A strand leucine, approached by side chains from both CDR1 and CDR2 of a nanobody, stood out in the binding site on the MD-2-related lipid-recognition domain-containing protein of the Culex pipiens complex. All structures and binding outcomes described here were computed, and none was measured.

Target sequence: MVKLRTFFITFWIFCLCKTNYAKFVFNFDLEDNFKQCEDGIPMPALNMSTLKFSELDDSSMQVTGKVIFEDNYPPPIALRLYSLRKMRGAWVPGELSRSDFDVCMKLQIPTEPWYTFTKHFQQKRCPFRKGHEEILPDVPYQDLGLGLPADFAGEWKIFLEIIVNRNGRKVKECLTIPTTILEV

Starting nanobody, numbered sequentially like the target rather than by an antibody scheme: QVQLQESGGGLVQPGGSLRLSCAASGLIDDITFMGWFRQAPGKEREFVAMIFWSGSSTDYADSVKGRFTISRDNGKNTVYLQMDSLKPEDTAVYYCAAVSPASGWLINFGQKYSWGQGTQVTVSS

The predicted pose of the binder on its target:
């Protein structure tokens, strides 16, 4: 009687808590948004120097400018996303991760986090050749459609590795995105 | 799959030292971090130390900073935990862990952990 009723009430409370959300907070300066990875792996060959980041409202950002491909990005383009989060004074492996052998076939899938930006590309498919330009026309972004749980709140470092073949060589590129996740 | 082989646990007096080893094999190209966790009886498994798989950056739990050092052997896919100035509260089963990104159609909430079977460290009072 009491045990079963208590279990259902506890189960419902637990389910409601799983619908809590959180949001990313990104930095305003390009240099603070995209940093080199700690092991000295080269940054992606993307010229983002004209990108301007501004606050749209309390919890969303806007980016405007050009992305210029400074080297070739032929298929397959492998992606490895992983993270650290700060817990009790130490950086520990975080829950945010993704591994993909070829993102080229997914660039225009609306549920993918990059779609917020790639939907504005003139060129919808790989390869992207050296010298190619894409424009981001006042693009708003917030949580990239991830639906973050509230217990992810805190300080994070997100690492994005890009792996491509250029001239018969496998090349790894990496960038670091320091970010804060805030409970909504 | 990543397989982890731990070694180096044992019994030591307070103030003593031990060096744990963890050899990784299998699909090691997917590893992003390796580290050590520990679990005392009746307690939750807790973070001890972490190292980047492709580099030298490390971090530690506050309780072990300055006493423990994590390092990686070049070319052997082996991670070490040098434990100095050991205290009775360091008594636990120590687990090696290898962390890899999850795969899927969408970003998943979770990294893939591979665990060793654990090695007992006992600091006698």
């Amino acid at each position: 009687m009491v045990k079963l009723r208590t279990f259902f009430i506890t189960f419902w409370i637990f389910c409601l808590c799983k619908t809590n959300y959180a949001k990313f907070v990104f930095n305003f300066d390009l240099e603070d948004n995209f940093k080199q990875c700690e092991d000295g792996i080269p940054m992606p060959a993307l010229n983002m120097s004209t990108l301007k980041f501004s606050e749209l409202d309390d919890s969303s950002m806007q980016v405007t400018g050009k992305v210029i491909f400074e080297d070739n990005y032929p298929p397959p383009i492998a992606l490895r996303l992983y993270s650290l989060r700060k817990m009790r004074g130490a950086w520990v492996p975080g829950e945010l991760s993704r591994s993909d052998f070829d993102v080229c076939m997914k660039l225009q899938i609306p549920t993918e986090p990059w779609y917020t930006f790639t939907k504005h590309f003139q060129q919808k498919r790989c390869p992207f050749r050296k010298g190619h330009e894409e424009i981001l026309p006042d693009v708003p972004y917030q949580d990239l459609g991830l639906g973050l749980p509230a217990d992810f709140a805190g300080e994070w470092k997100i690492f994005l590795e890009i792996i491509v073949n250029r001239n018969g060589r496998k090349v790894k590129e990496c960038l670091t995105i320091p970010t804060t996740i805030l409970e909504v | 799959q990543v397989q982890l082989q731990e070694s180096g646990g044992g019994l030591v007096q307070p103030g003593g030292s031990l060096r744990l080893s963890c050899a990784a094999s299998g699909l090691i190209d997917d590893i992003t971090f390796m580290g050590w966790f520990r679990q005392a009886p009746g307690k939750e498994r807790e973070f001890v130390a972490m190292i980047f798989w492709s580099g030298s950056s490390t971090d530690y739990a506050d309780s072990v900073k300055g006493r423990f050092t994590i390092s990686r052997d070049n070319g052997k896919n082996t991670v070490y935990l040098q434990m100095d100035s050991l205290k009775p509260e360091d008594t636990a089963v120590y687990y090696c862990a290898a962390v890899s990104p999850a795969s899927g159609w969408l970003i998943n909430f979770g990294q893939k952990y591979s665990w060793g079977q654990g090695t007992q460290v006992t600091v006698s009072s």

That target leucine was L84, and binder residues F33, M50 and F52 rested against it, while CDR3 followed the target from P93 to S99. Each variant was made from the best design so far, the incumbent, and compared with it.

The F52L variant was predicted to associate far less readily than the incumbent. In CDR2, F52 had lain against target E38, L84 and F159, whereas leucine gave no reliable binding pose. Leucine is also hydrophobic, so the missing feature may have been the flat ring.

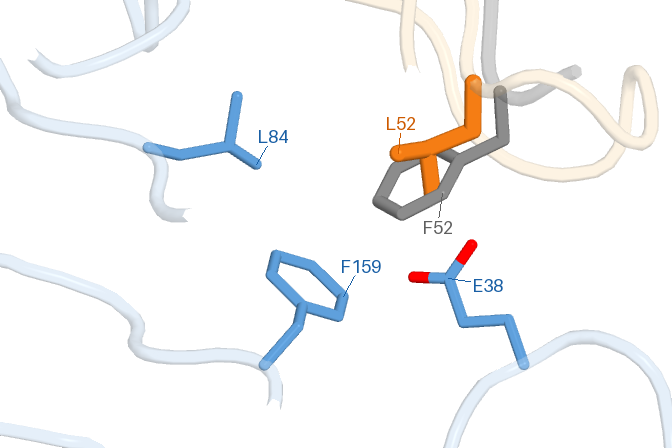
F52L near target E38, L84 and F159, with the old side chain gray, the new one orange and target residues blue. These views use one predicted model apiece and draw its polar contacts as dashes; only those that persist from model to model count as bonds in the text.

Following I107F, the target was expected to be bound far worse than by the incumbent. I107 in CDR3 had touched target L146, and the variant could not be placed with confidence. A rigid ring was perhaps too bulky for a space that suited isoleucine.

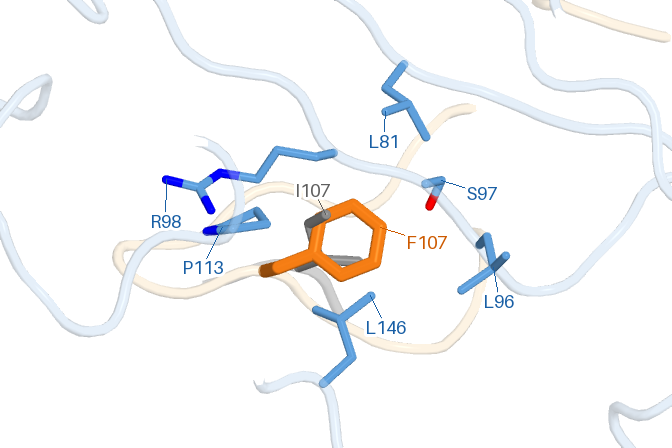
I107F among target L96, P113 and L146.

The F33M variant's affinity was estimated to be far lower than the incumbent's. F33 in CDR1 had nestled against target Y82, L84 and P93, and methionine yielded no convincing complex. Tyrosine and proline both offer faces for aromatic packing, which a flexible chain probably matched poorly.

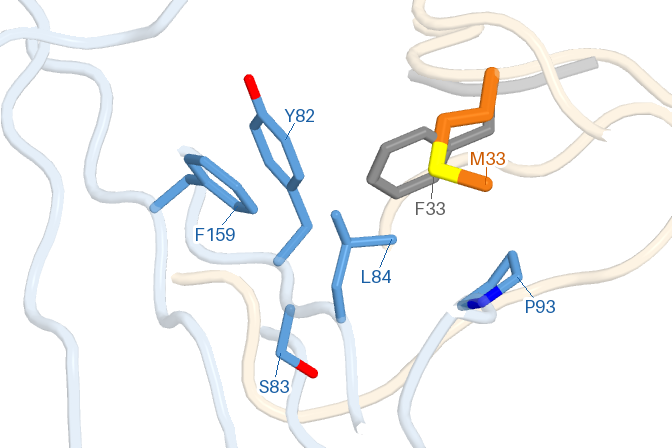
F33M laid onto the earlier design's pose, beside target Y82, L84 and P93.

With F33L, the nanobody was modelled as associating far less readily than the incumbent. Again no dependable pose emerged. Two nonpolar replacements had now failed against target Y82, L84 and P93, suggesting that hydrophobicity alone was insufficient.

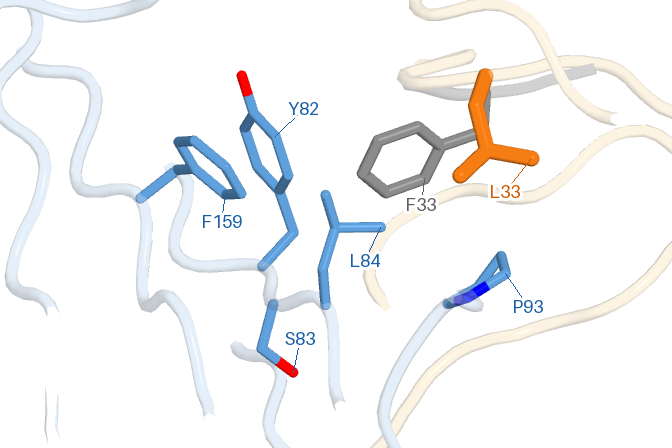
F33L laid onto the earlier design's pose, beside target Y82, L84 and P93.

After F109V, predicted binding was about as good as the incumbent's, and the mutation was not kept. F109 in CDR3 had leaned on target L96, P149 and F152. Valine made no lasting contact, and binder G110 lost its backbone hydrogen bond to target E95. The contacts did not explain why these losses cost so little.

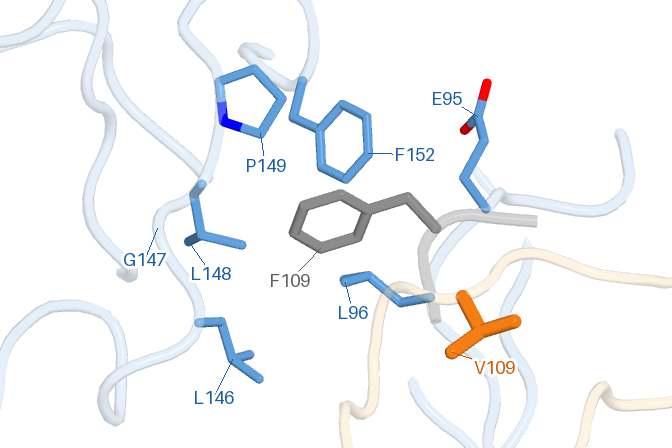
F109V with target E95, L96, P149 and F152.

For F52Y together with S57R, estimated affinity fell far below the incumbent's. Both CDR2 positions had contacted target E38, S57 through a hydrogen bond, and the variant had no credible pose. Arginine might seem a natural partner for glutamate, but its length, or the added tyrosine hydroxyl, may have crowded the site. Neither mutation could be blamed alone.

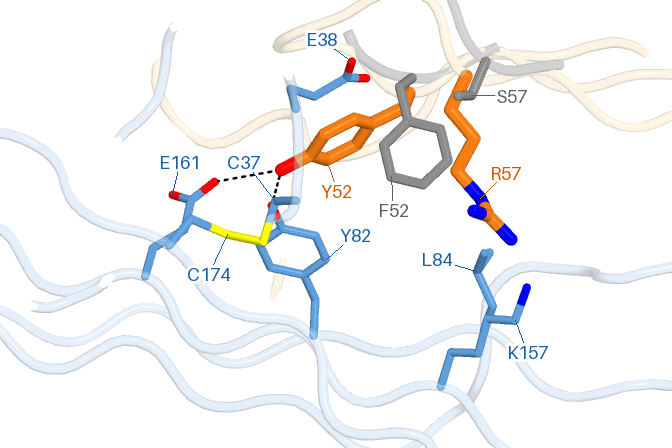
F52Y and S57R near target E38, Y82, L84 and K157.

The variant combining S103G and L106G in CDR3 was predicted to associate far more readily than the incumbent, and it took over that role. Position 103 only grazed target S99, before and after. L106 had merely brushed target R98, T111 and E112, but the G106 backbone hydrogen-bonded to R98 and E112. Binder I107 also gained packing against target L96, and binder N108 a hydrogen bond to the backbone of target S97. Glycine removes bulk and permits unusual backbone angles, so the loop plausibly settled closer to the strand.

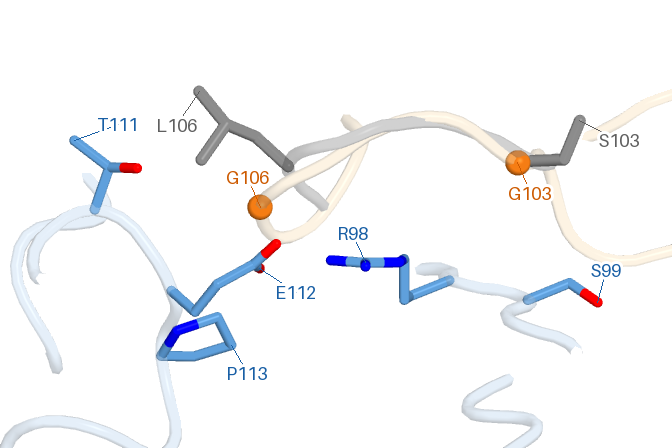
S103G and L106G with target R98, S99, T111 and E112.

Following the reversion G106L, the target was expected to be bound far worse than by the new incumbent. The bonds from G106 to target R98 and E112 gave way to an uncertain pose. Because G103 remained, this variant isolated position 106: glycine there mattered, although whether G103 also helped stayed open.

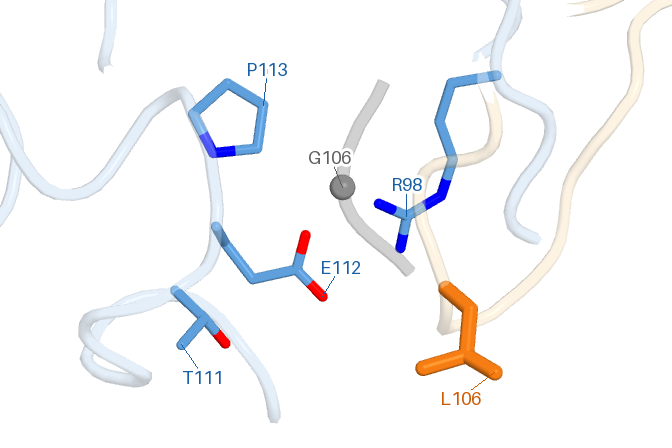
G106L laid onto the earlier design's pose, near target R98, T111 and E112.

The affinity computed for W105N with Q111Y was far lower than the incumbent's. In CDR3, W105 had rested on target E112 and Q111 had hydrogen-bonded to the backbone of target G94. No trustworthy pose remained. Losing the broad indole surface, forcing a ring into the glutamine's place, or both could have been responsible.

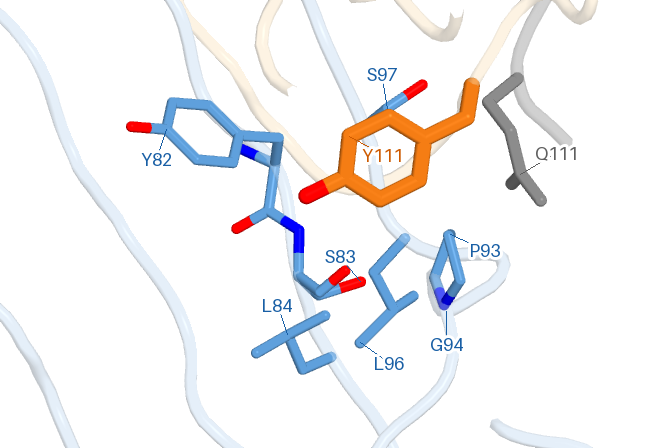
Q111Y laid onto the earlier design's pose, near target S83, G94 and S97.

The F33W variant was predicted to associate far less readily than the incumbent. Tryptophan preserved aromatic character, yet produced no well-defined complex. With methionine and leucine also disfavored, the patch formed by target Y82, L84 and P93 appeared to select for phenylalanine's particular size and shape.

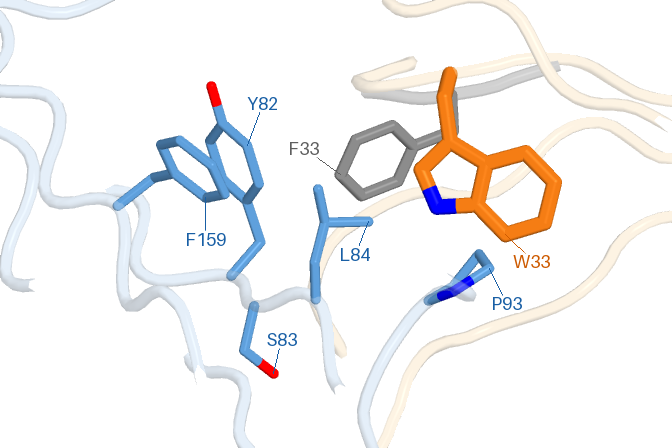
F33W laid onto the earlier design's pose, beside target Y82, L84 and P93.

Following A102I, the target was expected to be bound better than by the incumbent, and the mutation was carried forward with both glycines. This CDR3 residue hydrogen-bonded through its backbone to target S97 and S99 before and after, so the contacts did not account for the gain. One possibility was that β-branched isoleucine favored the extended conformation needed for strand pairing.

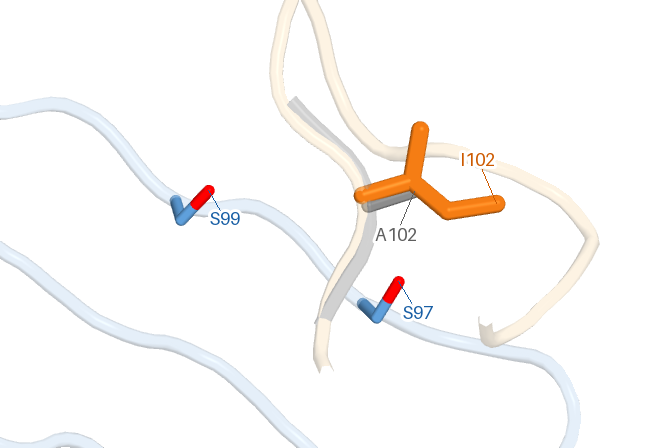
A102I alongside target S97 and S99.

The F52H variant's affinity was estimated to be close to that of the incumbent, which stayed in place. Histidine still lay against target E38, but exchanged packing on L84 and F159 for a hydrogen bond to target Y82. Binder F33 meanwhile gained contact with target F159 and lost it with P93. Unlike leucine, histidine retained a flat ring, and its polar bond may have offset the lost packing.

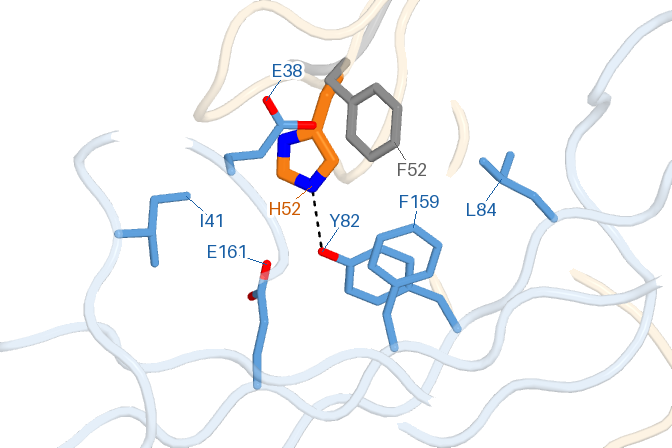
F52H among target E38, Y82, L84 and F159.

Carrying T32Y and S57R, the nanobody was modelled as associating far less readily than the incumbent. T32 in CDR1 had touched target Y82, while S57 had bonded to target E38 through both backbone and side chain. With both enlarged, the binder found no reliable placement. S57R had now appeared in two unfavorable pairs, which cast suspicion on it without isolating its effect.

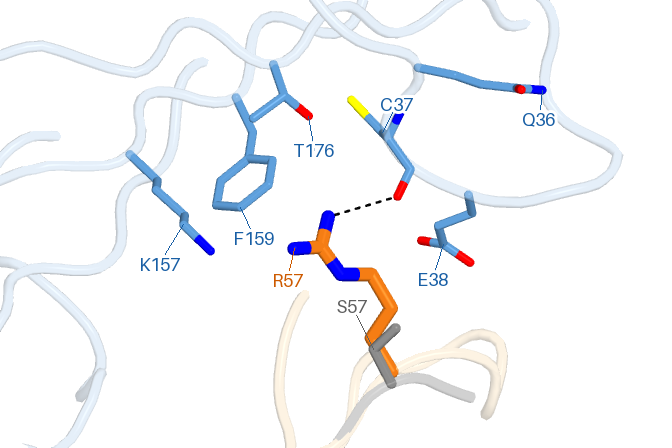
S57R near target E38, K157 and F159.

After P101I and F109M in CDR3, predicted binding was far worse than the incumbent's. P101 had contacted target S99, and isoleucine additionally reached R80, Y82 and R98. M109 kept target L148, P149 and F152 but lost L96 and G147. Binder W105 picked up target K106, while binder I102 lost its backbone bond to target S99. The added contacts may have come at the expense of strand pairing, though the two mutations were not separated.

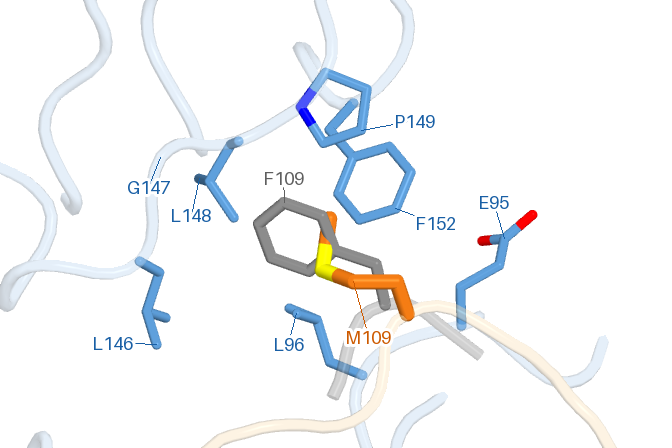
F109M with target L96, G147, L148, P149 and F152.

The Q111I variant's estimated affinity was lower than the incumbent's. Q111 had hydrogen-bonded to the backbone of target S83 and G94 and lain against G94 and S97. Isoleucine instead offered only packing, against target P93, G94 and E95. A hydrocarbon side chain cannot satisfy backbone polar groups, which probably explained the decline.

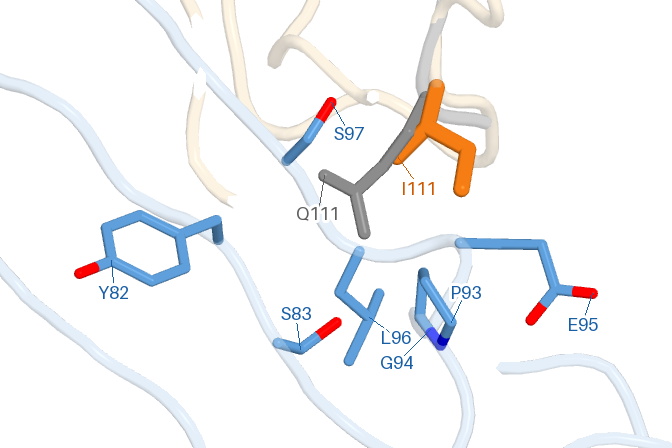
Q111I among target S83, P93, G94 and E95.

The variant with F33V and F109Q was predicted to associate far less readily than the incumbent. F33 had covered target Y82, S83, L84 and P93, and F109 the nonpolar patch around target L96 and F152. No convincing pose survived their replacement. Earlier single mutations made position 33 the likelier cause, but a polar amide at 109 could also have contributed.

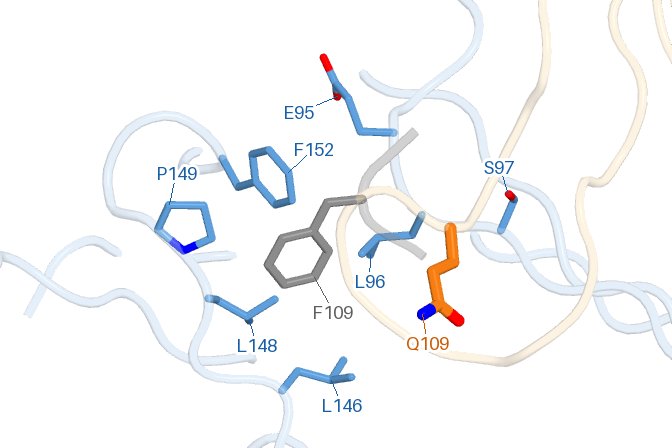
F109Q laid onto the earlier design's pose, near target L96, P149 and F152.

Following D29N and F52A, the target was expected to be bound far worse than by the incumbent. D29 in CDR1 had only skimmed target R80, whereas F52 had pressed against target E38, L84 and F159. The variant's placement was unresolved. Removing the ring seemed the larger disturbance, although the lost negative charge near an arginine could not be dismissed.

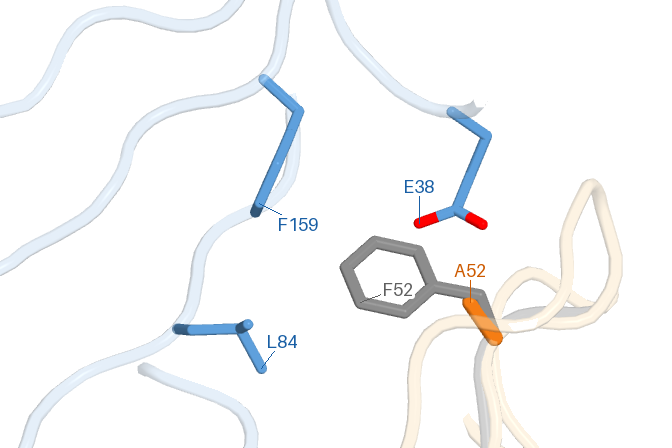
F52A laid onto the earlier design's pose, near target E38, L84 and F159.

The best design overall therefore carried A102I, S103G and L106G, and was predicted, with a confidently modelled interface, to bind far better than the starting nanobody.

Final sequence: QVQLQESGGGLVQPGGSLRLSCAASGLIDDITFMGWFRQAPGKEREFVAMIFWSGSSTDYADSVKGRFTISRDNGKNTVYLQMDSLKPEDTAVYYCAAVSPIGGWGINFGQKYSWGQGTQVTVSS

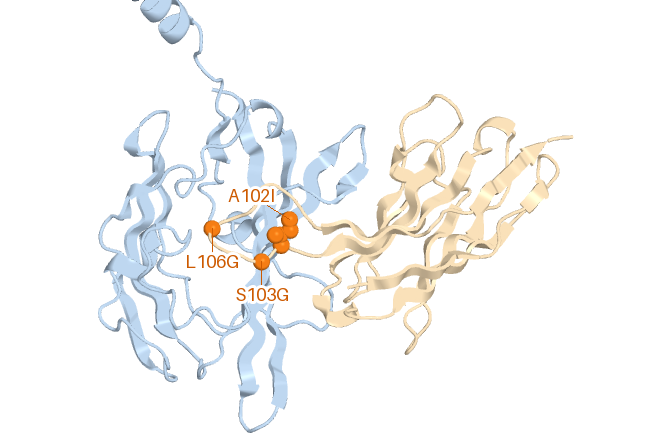
The whole final complex, with the target pale blue, the binder pale orange and the A102I, S103G and L106G positions as orange spheres.

The predictions favored a binder whose CDR3 backbone hydrogen-bonded along target E95 to S99 and reached E112. That arrangement did best with isoleucine at binder position 102 and glycine at 106, accompanied by G103. Isoleucine was preferred to phenylalanine at 107, and a hydrogen-bonding glutamine to isoleucine at 111. Binder F109 covered a nonpolar patch, although valine was tolerated there in the starting design.

Around target L84, the predictions favored phenylalanine at binder position 33 and a flat ring, phenylalanine or histidine, at 52, with the small polar S57 retained beside target E38. They argued against aliphatic or oversized replacements at 33, leucine at 52 or 106, and, more tentatively, changes that added side-chain contacts while giving up backbone pairing.